# Reading a nanobody interface on a DUF7673 protein

The starting design is a nanobody that rests all three of its binding loops against a largely helical patch of its target, a DUF7673 domain-containing protein from Burkholderiales. Every structure and binding outcome here comes from a structure prediction model, and nothing has been measured in an assay.

Target: MLDRPDHRAGLPTPSDEAPMSPDAIEAALTEFDTRSRQATQAGAQAFARLLKLAEERDSGQIPRIARFLAATYNGRAFKFDLFELRAVDIAISDDILCCLDALRWGRADLHTLIPDGDARVRAVIESWGLRWPDGS

Starting nanobody: QVQLVESGGGLVQAGGSLRLSCAASRSDVIILQIGWYRQAPGKQRELVADILGNTFITYADSVKGRFTIARDNAKNTAYLQMNSLKPEDTAVYYCNANVLLDDFEQLWGQGTQVTVSS

Backbone model:
């Protein structure tokens, strides 16, 4: 009879858990909504910063930002190589990660979170010479 | 140098409607997010509604279905339509905007009293 666990005894087993109460379900849904809303807001700010950089700067890392913006705008038309995250300043990669966090929640397309975002992203795509598929 | 100019508050009977407006003093700035918070006496300021970008809207649960937020980007103006008002909606309503200049800045309006009598 030597199967007693350590001093953290009392750990529950999965079979001992009761179904969630209506109040616990509501709390979980509220937390989910809060997380997704906060991520979407932070992602919009990050996206706006990246877009401004791509519009206003011409340094060697800006084409990587432009490719990212294009991929968020139309992922079927434009691809983003994830290893480019290693080739940009930390502030830029932090903003890209915030954008990805917003994207995974799926609450909105990032460019719709920026006033005039559709036109501004399309202008970046054109100004950096990114090729639209099929002769566009 | 950007200010938020608020209007539209006042006294109304329960069941009535009011429309709040919030306009940026300059049209050449980019407002990422704009909306309203409210504060009743003795309570914490709480989000009522905001709109991020063109279409991402958040409402407090207590106002869903009764209040509608919209923005007119050409005028840098947001509107809060408040229908089916209740005495518990009585508060000072503050416009808030997140504005991109060199970086993001939070701006607050002066506040507009809304009073709903029973």
């Amino acid at each position: 009879m030597l199967d007693r666990p350590d001093h953290r005894a009392g750990l529950p087993t999965p079979s001992d858990e009761a179904p969630m109460s209506p109040d616990a379900i509501e709390a979980a849904l509220t937390e989910f909504d809060t997380r997704s809303r906060q991520a979407t807001q932070a992602g919009a700010q990050a996206f706006a910063r990246l877009l401004k950089l791509a519009e206003e700067r011409d340094s060697g890392q800006i084409p990587r930002i432009a490719r990212f913006l294009a991929a968020t705008y139309n992922g079927r038309a434009f691809k983003f190589d994830l290893f480019e995250l290693r080739a940009v300043d930390i502030a830029i990669s932090d903003d890209i990660l915030c954008c990805l966090d917003a994207l995974r929640w799926g609450r909105a397309d990032l460019h719709t979170l920026i006033p005039d975002g559709d036109a501004r992203v399309r202008a970046v795509i054109e100004s950096w010479g990114l090729r639209w598929p099929d002769g566009s | 140098q950007v200010q938020l100019v608020e209007s539209g508050g006042g006294l109304v009977q329960a069941g009535g409607s009011l429309r709040l407006s919030c306009a940026a003093s300059r049209s050449d700035v980019i407002i990422l997010q704009i909306g309203w918070y409210r504060q009743a006496p003795g309570k914490q300021r709480e989000l009522v509604a905001d709109i991020l970008g063109n279409t991402f809207i958040t409402y407090a649960d207590s106002v869903k279905g009764r209040f509608t937020i919209a923005r007119d980007n050409a005028k840098n103006t947001a509107y809060l339509q408040m229908n089916s008002l209740k005495p518990e909606d009585t508060a000072v309503y503050y416009c808030n905007a997140n504005v991109l200049l060199d970086d993001f800045e939070q701006l607050w309006g002066q506040g507009t009293q809304v009073t709903v009598s029973s």

Residues are numbered sequentially along each chain, not by an antibody scheme. In the binder's CDR1, I30 lies against target P115, and L32 against target A44 and Q45. In CDR2, L52 and F56 together cover target R37, T40, Q41, A44, R107 and L113, while T58 also leans on R37. From CDR3, F104 meets target Q45, A48 and R49.

Each round makes one substitution in the parent, the best design so far.

## CDR3 and the helix face

What does L100I, a swap between isomers in CDR3, do? The predicted effect is strongly negative. The parent's leucine only grazes target A48 and K52, yet with isoleucine the binder can no longer be placed reliably. Isoleucine branches at the beta carbon, right beside the backbone, which may disturb the loop's shape.

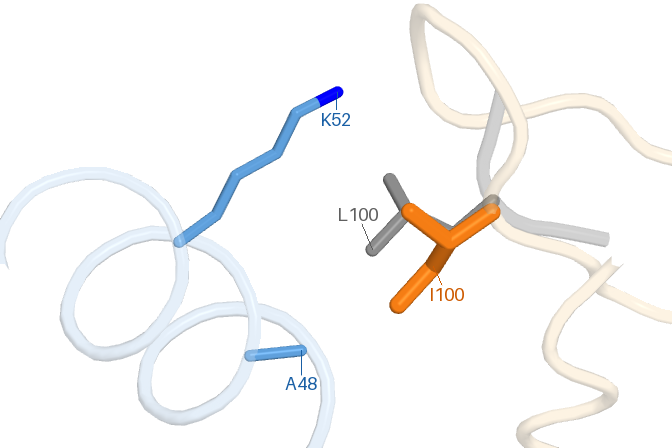
L100I beside target A48 and K52, with the old side chain in gray, the new one in orange and target residues in blue. The close-ups each come from a single predicted structure, whose polar contacts are dashed; the text follows the consensus of the predictions, so the two can differ.

How does the smaller valine of L100V fare? It too is predicted to be very damaging, so leucine stays. Again there is no trustworthy pose to set against leucine's light contact with target A48 and K52. Valine shares isoleucine's beta branch, which points to shape as a possible cause.

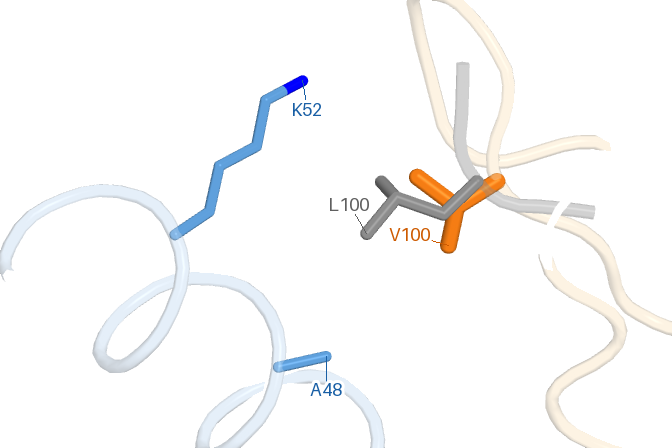
L100V with target A48 and K52.

## CDR1 and CDR2 around target P115

What happens when I31Q puts a polar amide into CDR1? The variant is expected to be a weaker binder and is dropped. Both side chains only brush target P115, so the contacts do not explain the loss. A hydrophobic residue here may help support the loop itself.

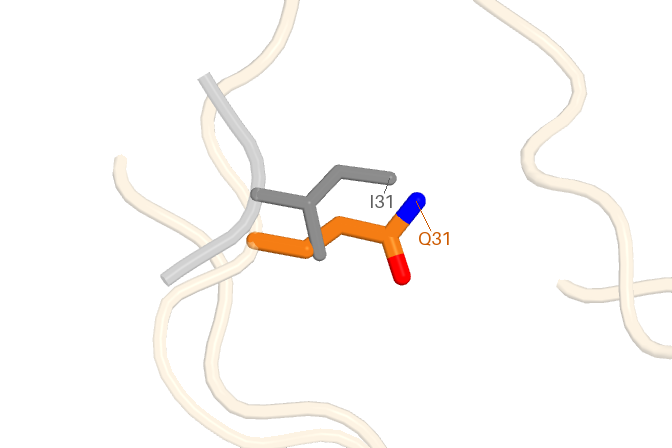
I31Q, with no target residue near enough to be drawn.

Does a positive charge in CDR2, through N54K, change things? It is predicted to be tolerated, without a gain, and the parent stands. Asparagine sits loosely by target T112, I114 and P115, whereas lysine keeps only a faint contact with T112. The backbone of binder I57 gains a hydrogen bond to target R37, with no evident net benefit.

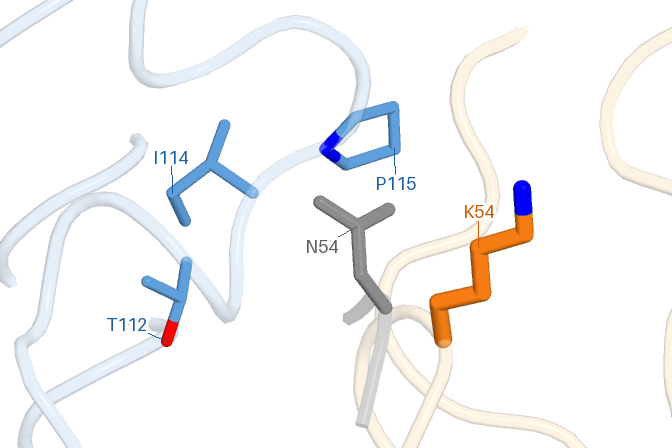
N54K near target T112, I114 and P115.

What comes of I30T, which gives CDR1 a smaller side chain with a hydroxyl? The predicted effect is positive, and this variant becomes the parent. Threonine rests against target P115 just as isoleucine does, so this round's contacts offer no explanation. In later models T30 forms a hydrogen bond with target R120, a hint that a polar group suits this spot.

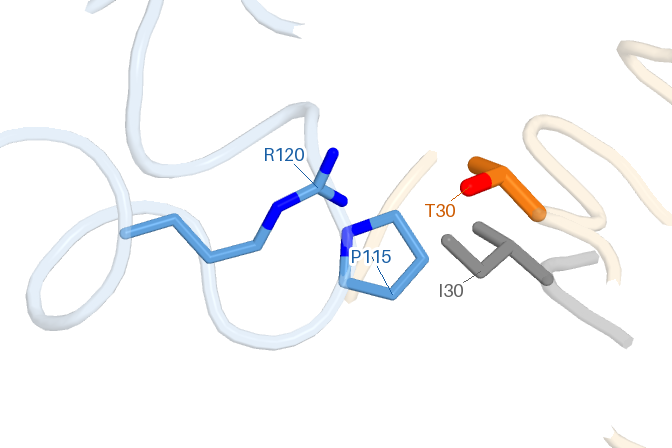
I30T with target P115 and R120.

## The contact surfaces of CDR3 and CDR2

How does L100I behave on a parent carrying T30? The result is expected to be a much weaker binder, and leucine is kept. Here L100 sits snugly against target A48 and K52, while isoleucine only skims A48 and the whole pose shifts. Binder T58 loses its hydrogen bond to target R37, binder D103 its salt bridge to target R49, and binder F104 its packing on target Q45. A small change of shape appears to spread across the interface.

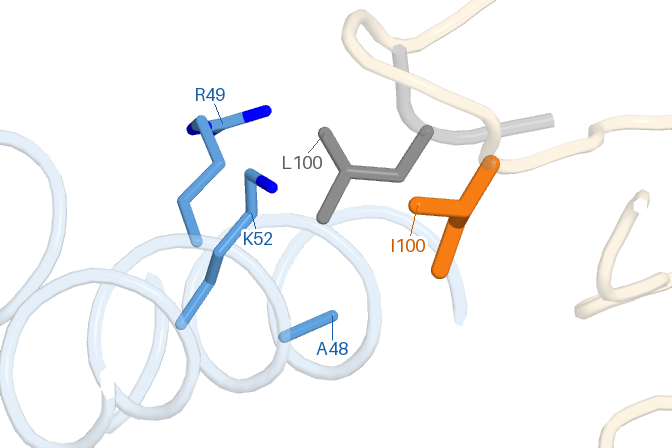
L100I alongside target A48, R49 and K52.

What follows when F56Q trades an aromatic ring in CDR2 for an amide? Predicted binding is about the same, and F56 remains. The ring lies against target T40, R107 and L113, whereas glutamine makes only glancing contact with target R107, A108 and L113. Binder N73, in the framework, gains packing on target P115, which might offset the loss.

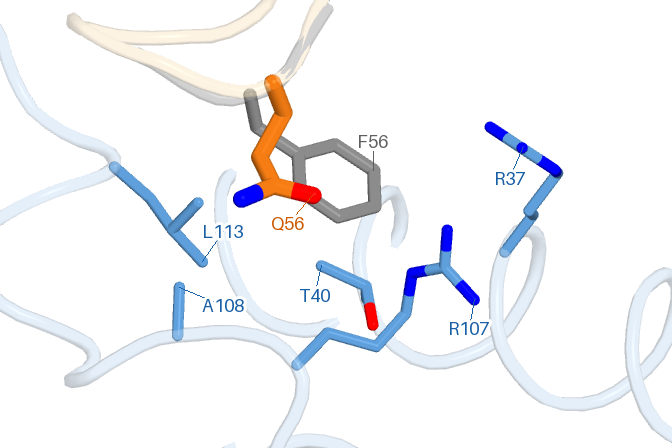
F56Q among target R37, T40, R107, A108 and L113.

What if G53N adds a side chain to this stretch of CDR2? It is predicted to be severely damaging and is discarded. Glycine lightly touches target residues T112 to P115. Asparagine hydrogen-bonds to the backbone of target T112 and I114 and presses against L113, I114 and P115, while binder T55 and F56 also gain contacts.

Farther away, however, binder Q33 loses its hydrogen bond to target Q41, and binder L100 its packing on target A48. Making room for asparagine may unseat the binder from the helix, or the loop may need glycine's backbone freedom. Extra local contacts do not guarantee a better prediction.

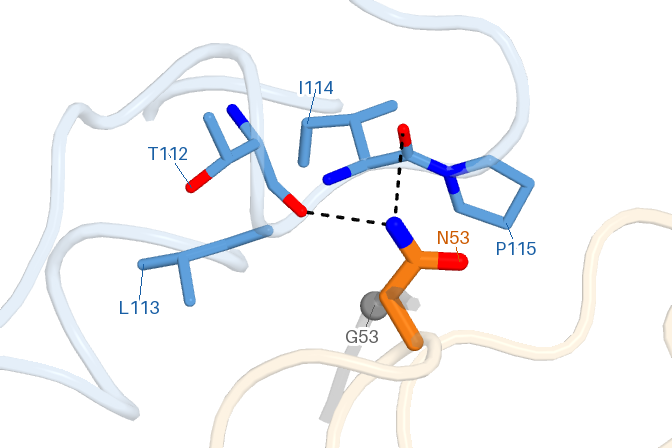
G53N against target T112, L113, I114 and P115.

## CDR1 and CDR2 along the target loop

What does trimming one carbon from CDR1 with I31V do? The substitution is predicted to be advantageous and joins T30 in the parent. Valine, like isoleucine, hardly reaches target P115. Binder N73 now settles against that proline, but the same contact accompanies F56Q without a net gain. Given the loss with glutamine at position 31, a compact hydrophobic residue may help indirectly, through the way CDR1 folds.

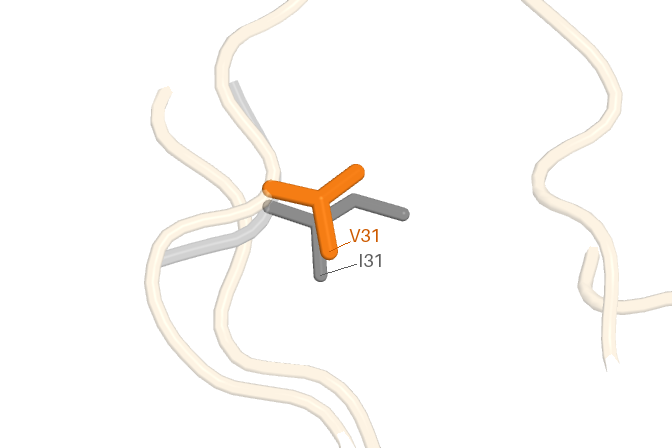
I31V, with no target residue within drawing distance.

How is F56K received in CDR2? The predicted effect is negative, so phenylalanine stays. The ring's packing against target T40, R107 and L113 gives way to a positive charge close to the positive R107. Since neutral glutamine gives up close packing and is tolerated, charge repulsion is the likelier cause, although the two rounds have different parents.

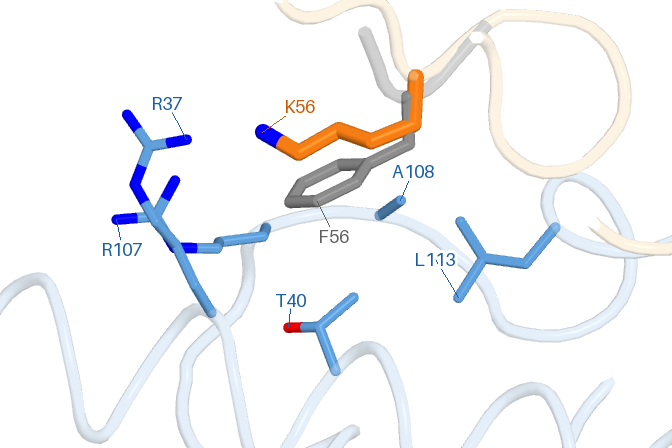
F56K with target R37, T40, R107, A108 and L113.

What about a negative charge in CDR2, from N54D? This variant is expected to be a stronger binder, and D54 is carried forward with T30 and V31. Both residues make a backbone-to-backbone hydrogen bond with target T112. Asparagine also bonds to the backbone of target I114, whereas aspartate bonds to the backbone of target D116 and lies against P115. Binder N73 adds packing and a hydrogen bond to target D116, while binder L52 loses its packing on target Q41.

Carboxylates are good acceptors for backbone NH groups, and the new network seems to outweigh the like charge of target D116 nearby.

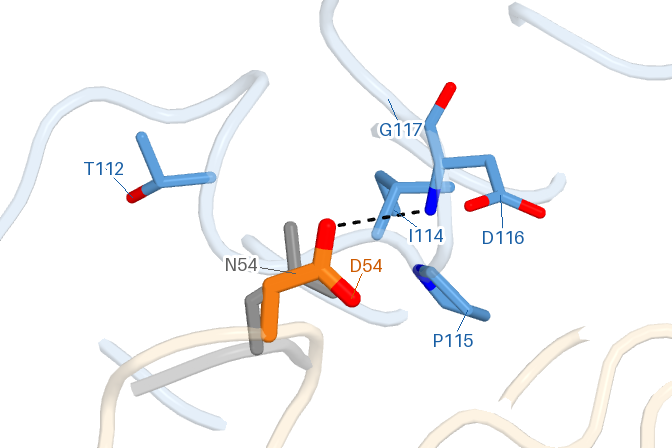
N54D beside target T112, I114, P115, D116 and G117.

## CDR3 opposite target Q41 to K52

What happens with the small, polar serine of L100S? It is predicted to be damaging, and the parent is unchanged. Leucine now nestles against target A48, R49 and K52, while serine holds no lasting contact. Binder T30 also loses its hydrogen bond to target R120. Gains for binder L52, on target T40 and Q41, and for binder N98, which bonds to target Q45, do not appear to compensate.

The penalty is milder than those for isoleucine and valine on earlier parents, suggesting that lost packing costs something and a beta branch costs more.

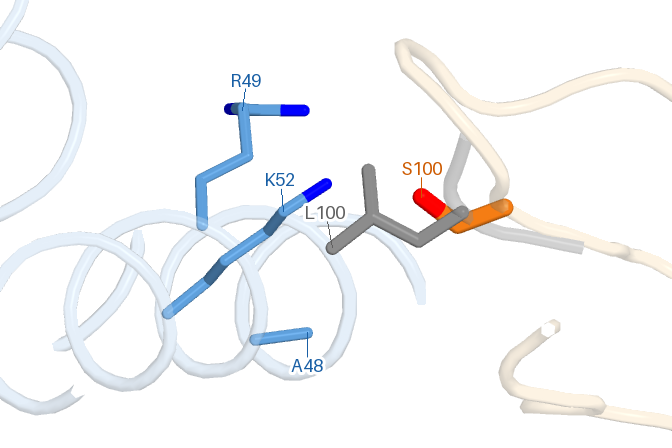
L100S facing target A48, R49 and K52.

Does lengthening a CDR3 amide with N98Q matter? The predicted effect is neutral, and N98 stays. Asparagine brushes target Q45, and glutamine reaches target Q41 too, but both contacts are slight. Binder L52 gains packing on target T40 and the backbone of binder L101 bonds to target K52, without moving the overall result.

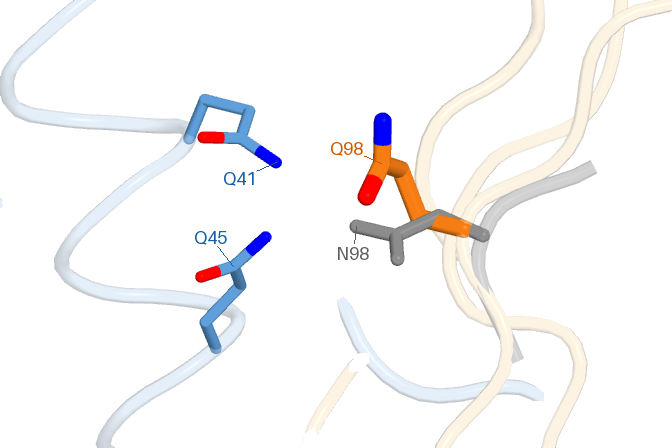
N98Q near target Q41 and Q45.

## The patch around target A44 and L113

What does removing a CDR2 side chain with L52G do? The variant is expected to be a far weaker binder and is set aside. Leucine spans target A44 and L113, while glycine scarcely reaches L113. The neighbours suffer too: binder D54 loses its backbone hydrogen bond with target T112, and binder F56 its packing on target T40 and R107. Leucine probably seats much of CDR2.

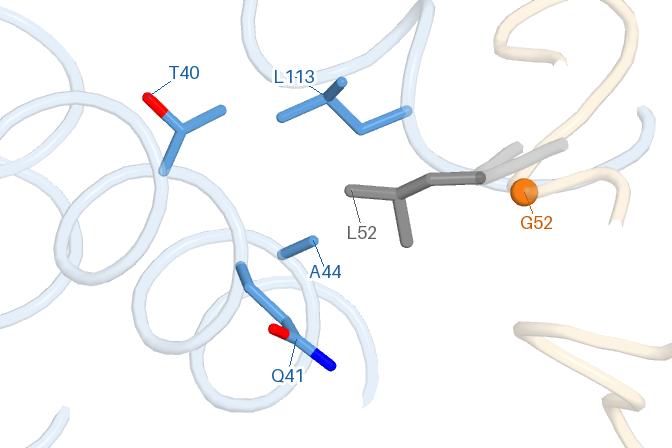
L52G with target T40, Q41, A44 and L113.

And what of a long, charged side chain there, with L52R? The predicted effect is again strongly negative, leaving leucine in place. The parent's packing on target A44 and L113 cannot be compared with anything, because the variant yields no dependable pose. Taken together, glycine and arginine suggest that this patch needs bulk of a moderate, nonpolar kind.

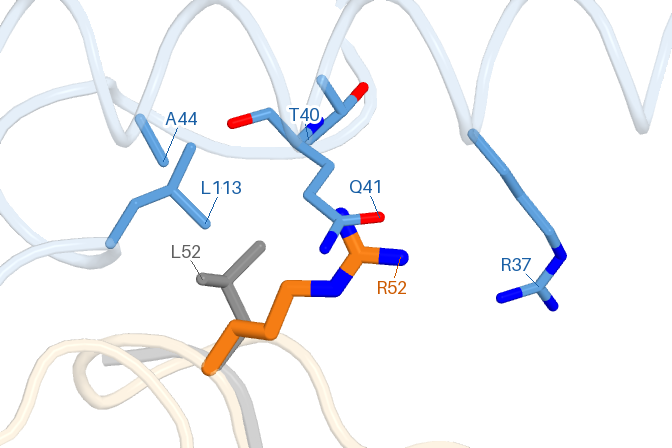
L52R laid onto the parent's pose, with target T40, Q41, A44, L113 and R37.

How does CDR1 respond to the carboxylate of L32D? The substitution is predicted to be highly damaging and is not kept. Leucine fits against target A44, Q45 and I114, whereas aspartate only skims these residues, along with target L113 and P115. It likely pays twice, by losing packing and by bringing a charge into largely nonpolar surroundings.

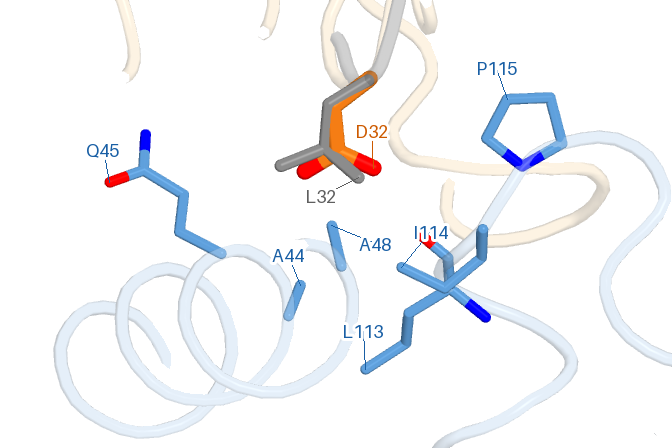
L32D among target A44, Q45, A48, L113, I114 and P115.

## Beside target R49 and T112

What does an aromatic ring bring to CDR3 in D103Y? It is predicted to be tolerated but no better, so D103 stays. In this parent the aspartate only grazes target R49, and tyrosine finds no consistent partner. Elsewhere, binder L52 gains packing on target Q41 and the backbone of binder L101 bonds to target K52, while binder L100 loses its packing on target R49.

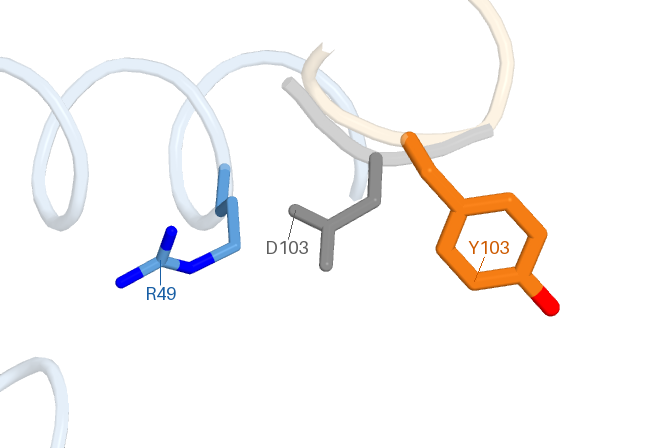
D103Y next to target R49.

What changes when T55V replaces a CDR2 hydroxyl with a methyl group? Predicted binding holds about level, and the parent is retained. Valine lies more closely against target T112 than threonine does, and binder L52 adds packing on target T40 and Q41. The contacts do not reveal why this brings no gain.

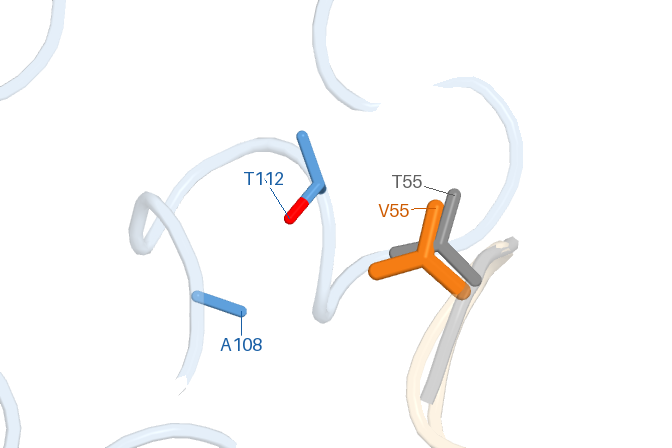
T55V with target A108 and T112.

## The whole interface

The best design carries I30T+I31V+N54D. It is expected to be a much stronger binder than the starting nanobody, and its interface is modelled with confidence.

Best design: QVQLVESGGGLVQAGGSLRLSCAASRSDVTVLQIGWYRQAPGKQRELVADILGDTFITYADSVKGRFTIARDNAKNTAYLQMNSLKPEDTAVYYCNANVLLDDFEQLWGQGTQVTVSS

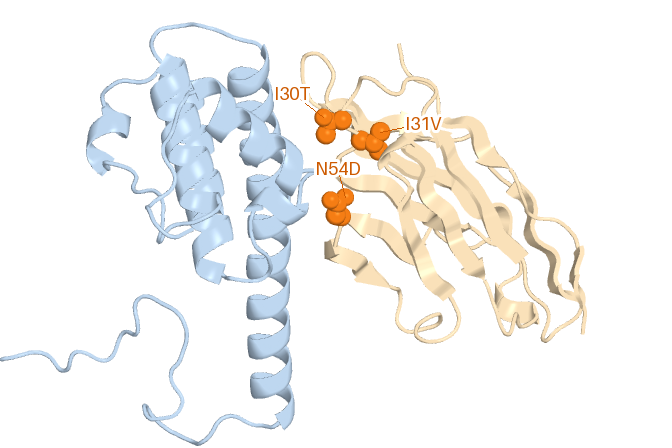
The whole final complex, with the target in pale blue, the binder in pale orange and the side chains of I30T+I31V+N54D as orange spheres.

The predictions favor an interface carried by three binder leucines. L32 and L52 cover the nonpolar patch around target A44, L113 and I114, while L100 lies against target A48, R49 and K52. They also favor glycine at binder position 53, next to the target loop. Binder Q33, T58, R71, N73 and F104 make further contacts, but their importance is untested.

Around target P115, the preferred binder residues are small: threonine at 30, within hydrogen-bonding reach of target R120, a compact hydrophobic valine at 31, and aspartate at 54 to engage the target backbone. Binder positions 55, 98 and 103 each accept the one alternative tried, and position 56 takes phenylalanine or neutral glutamine.

The predictions argue against charge at binder position 32 or 52, removal of the side chain at 52, and a beta-branched or small polar residue at 100. They likewise disfavor asparagine at 53, glutamine at 31, and a positive charge at 56, beside target R107.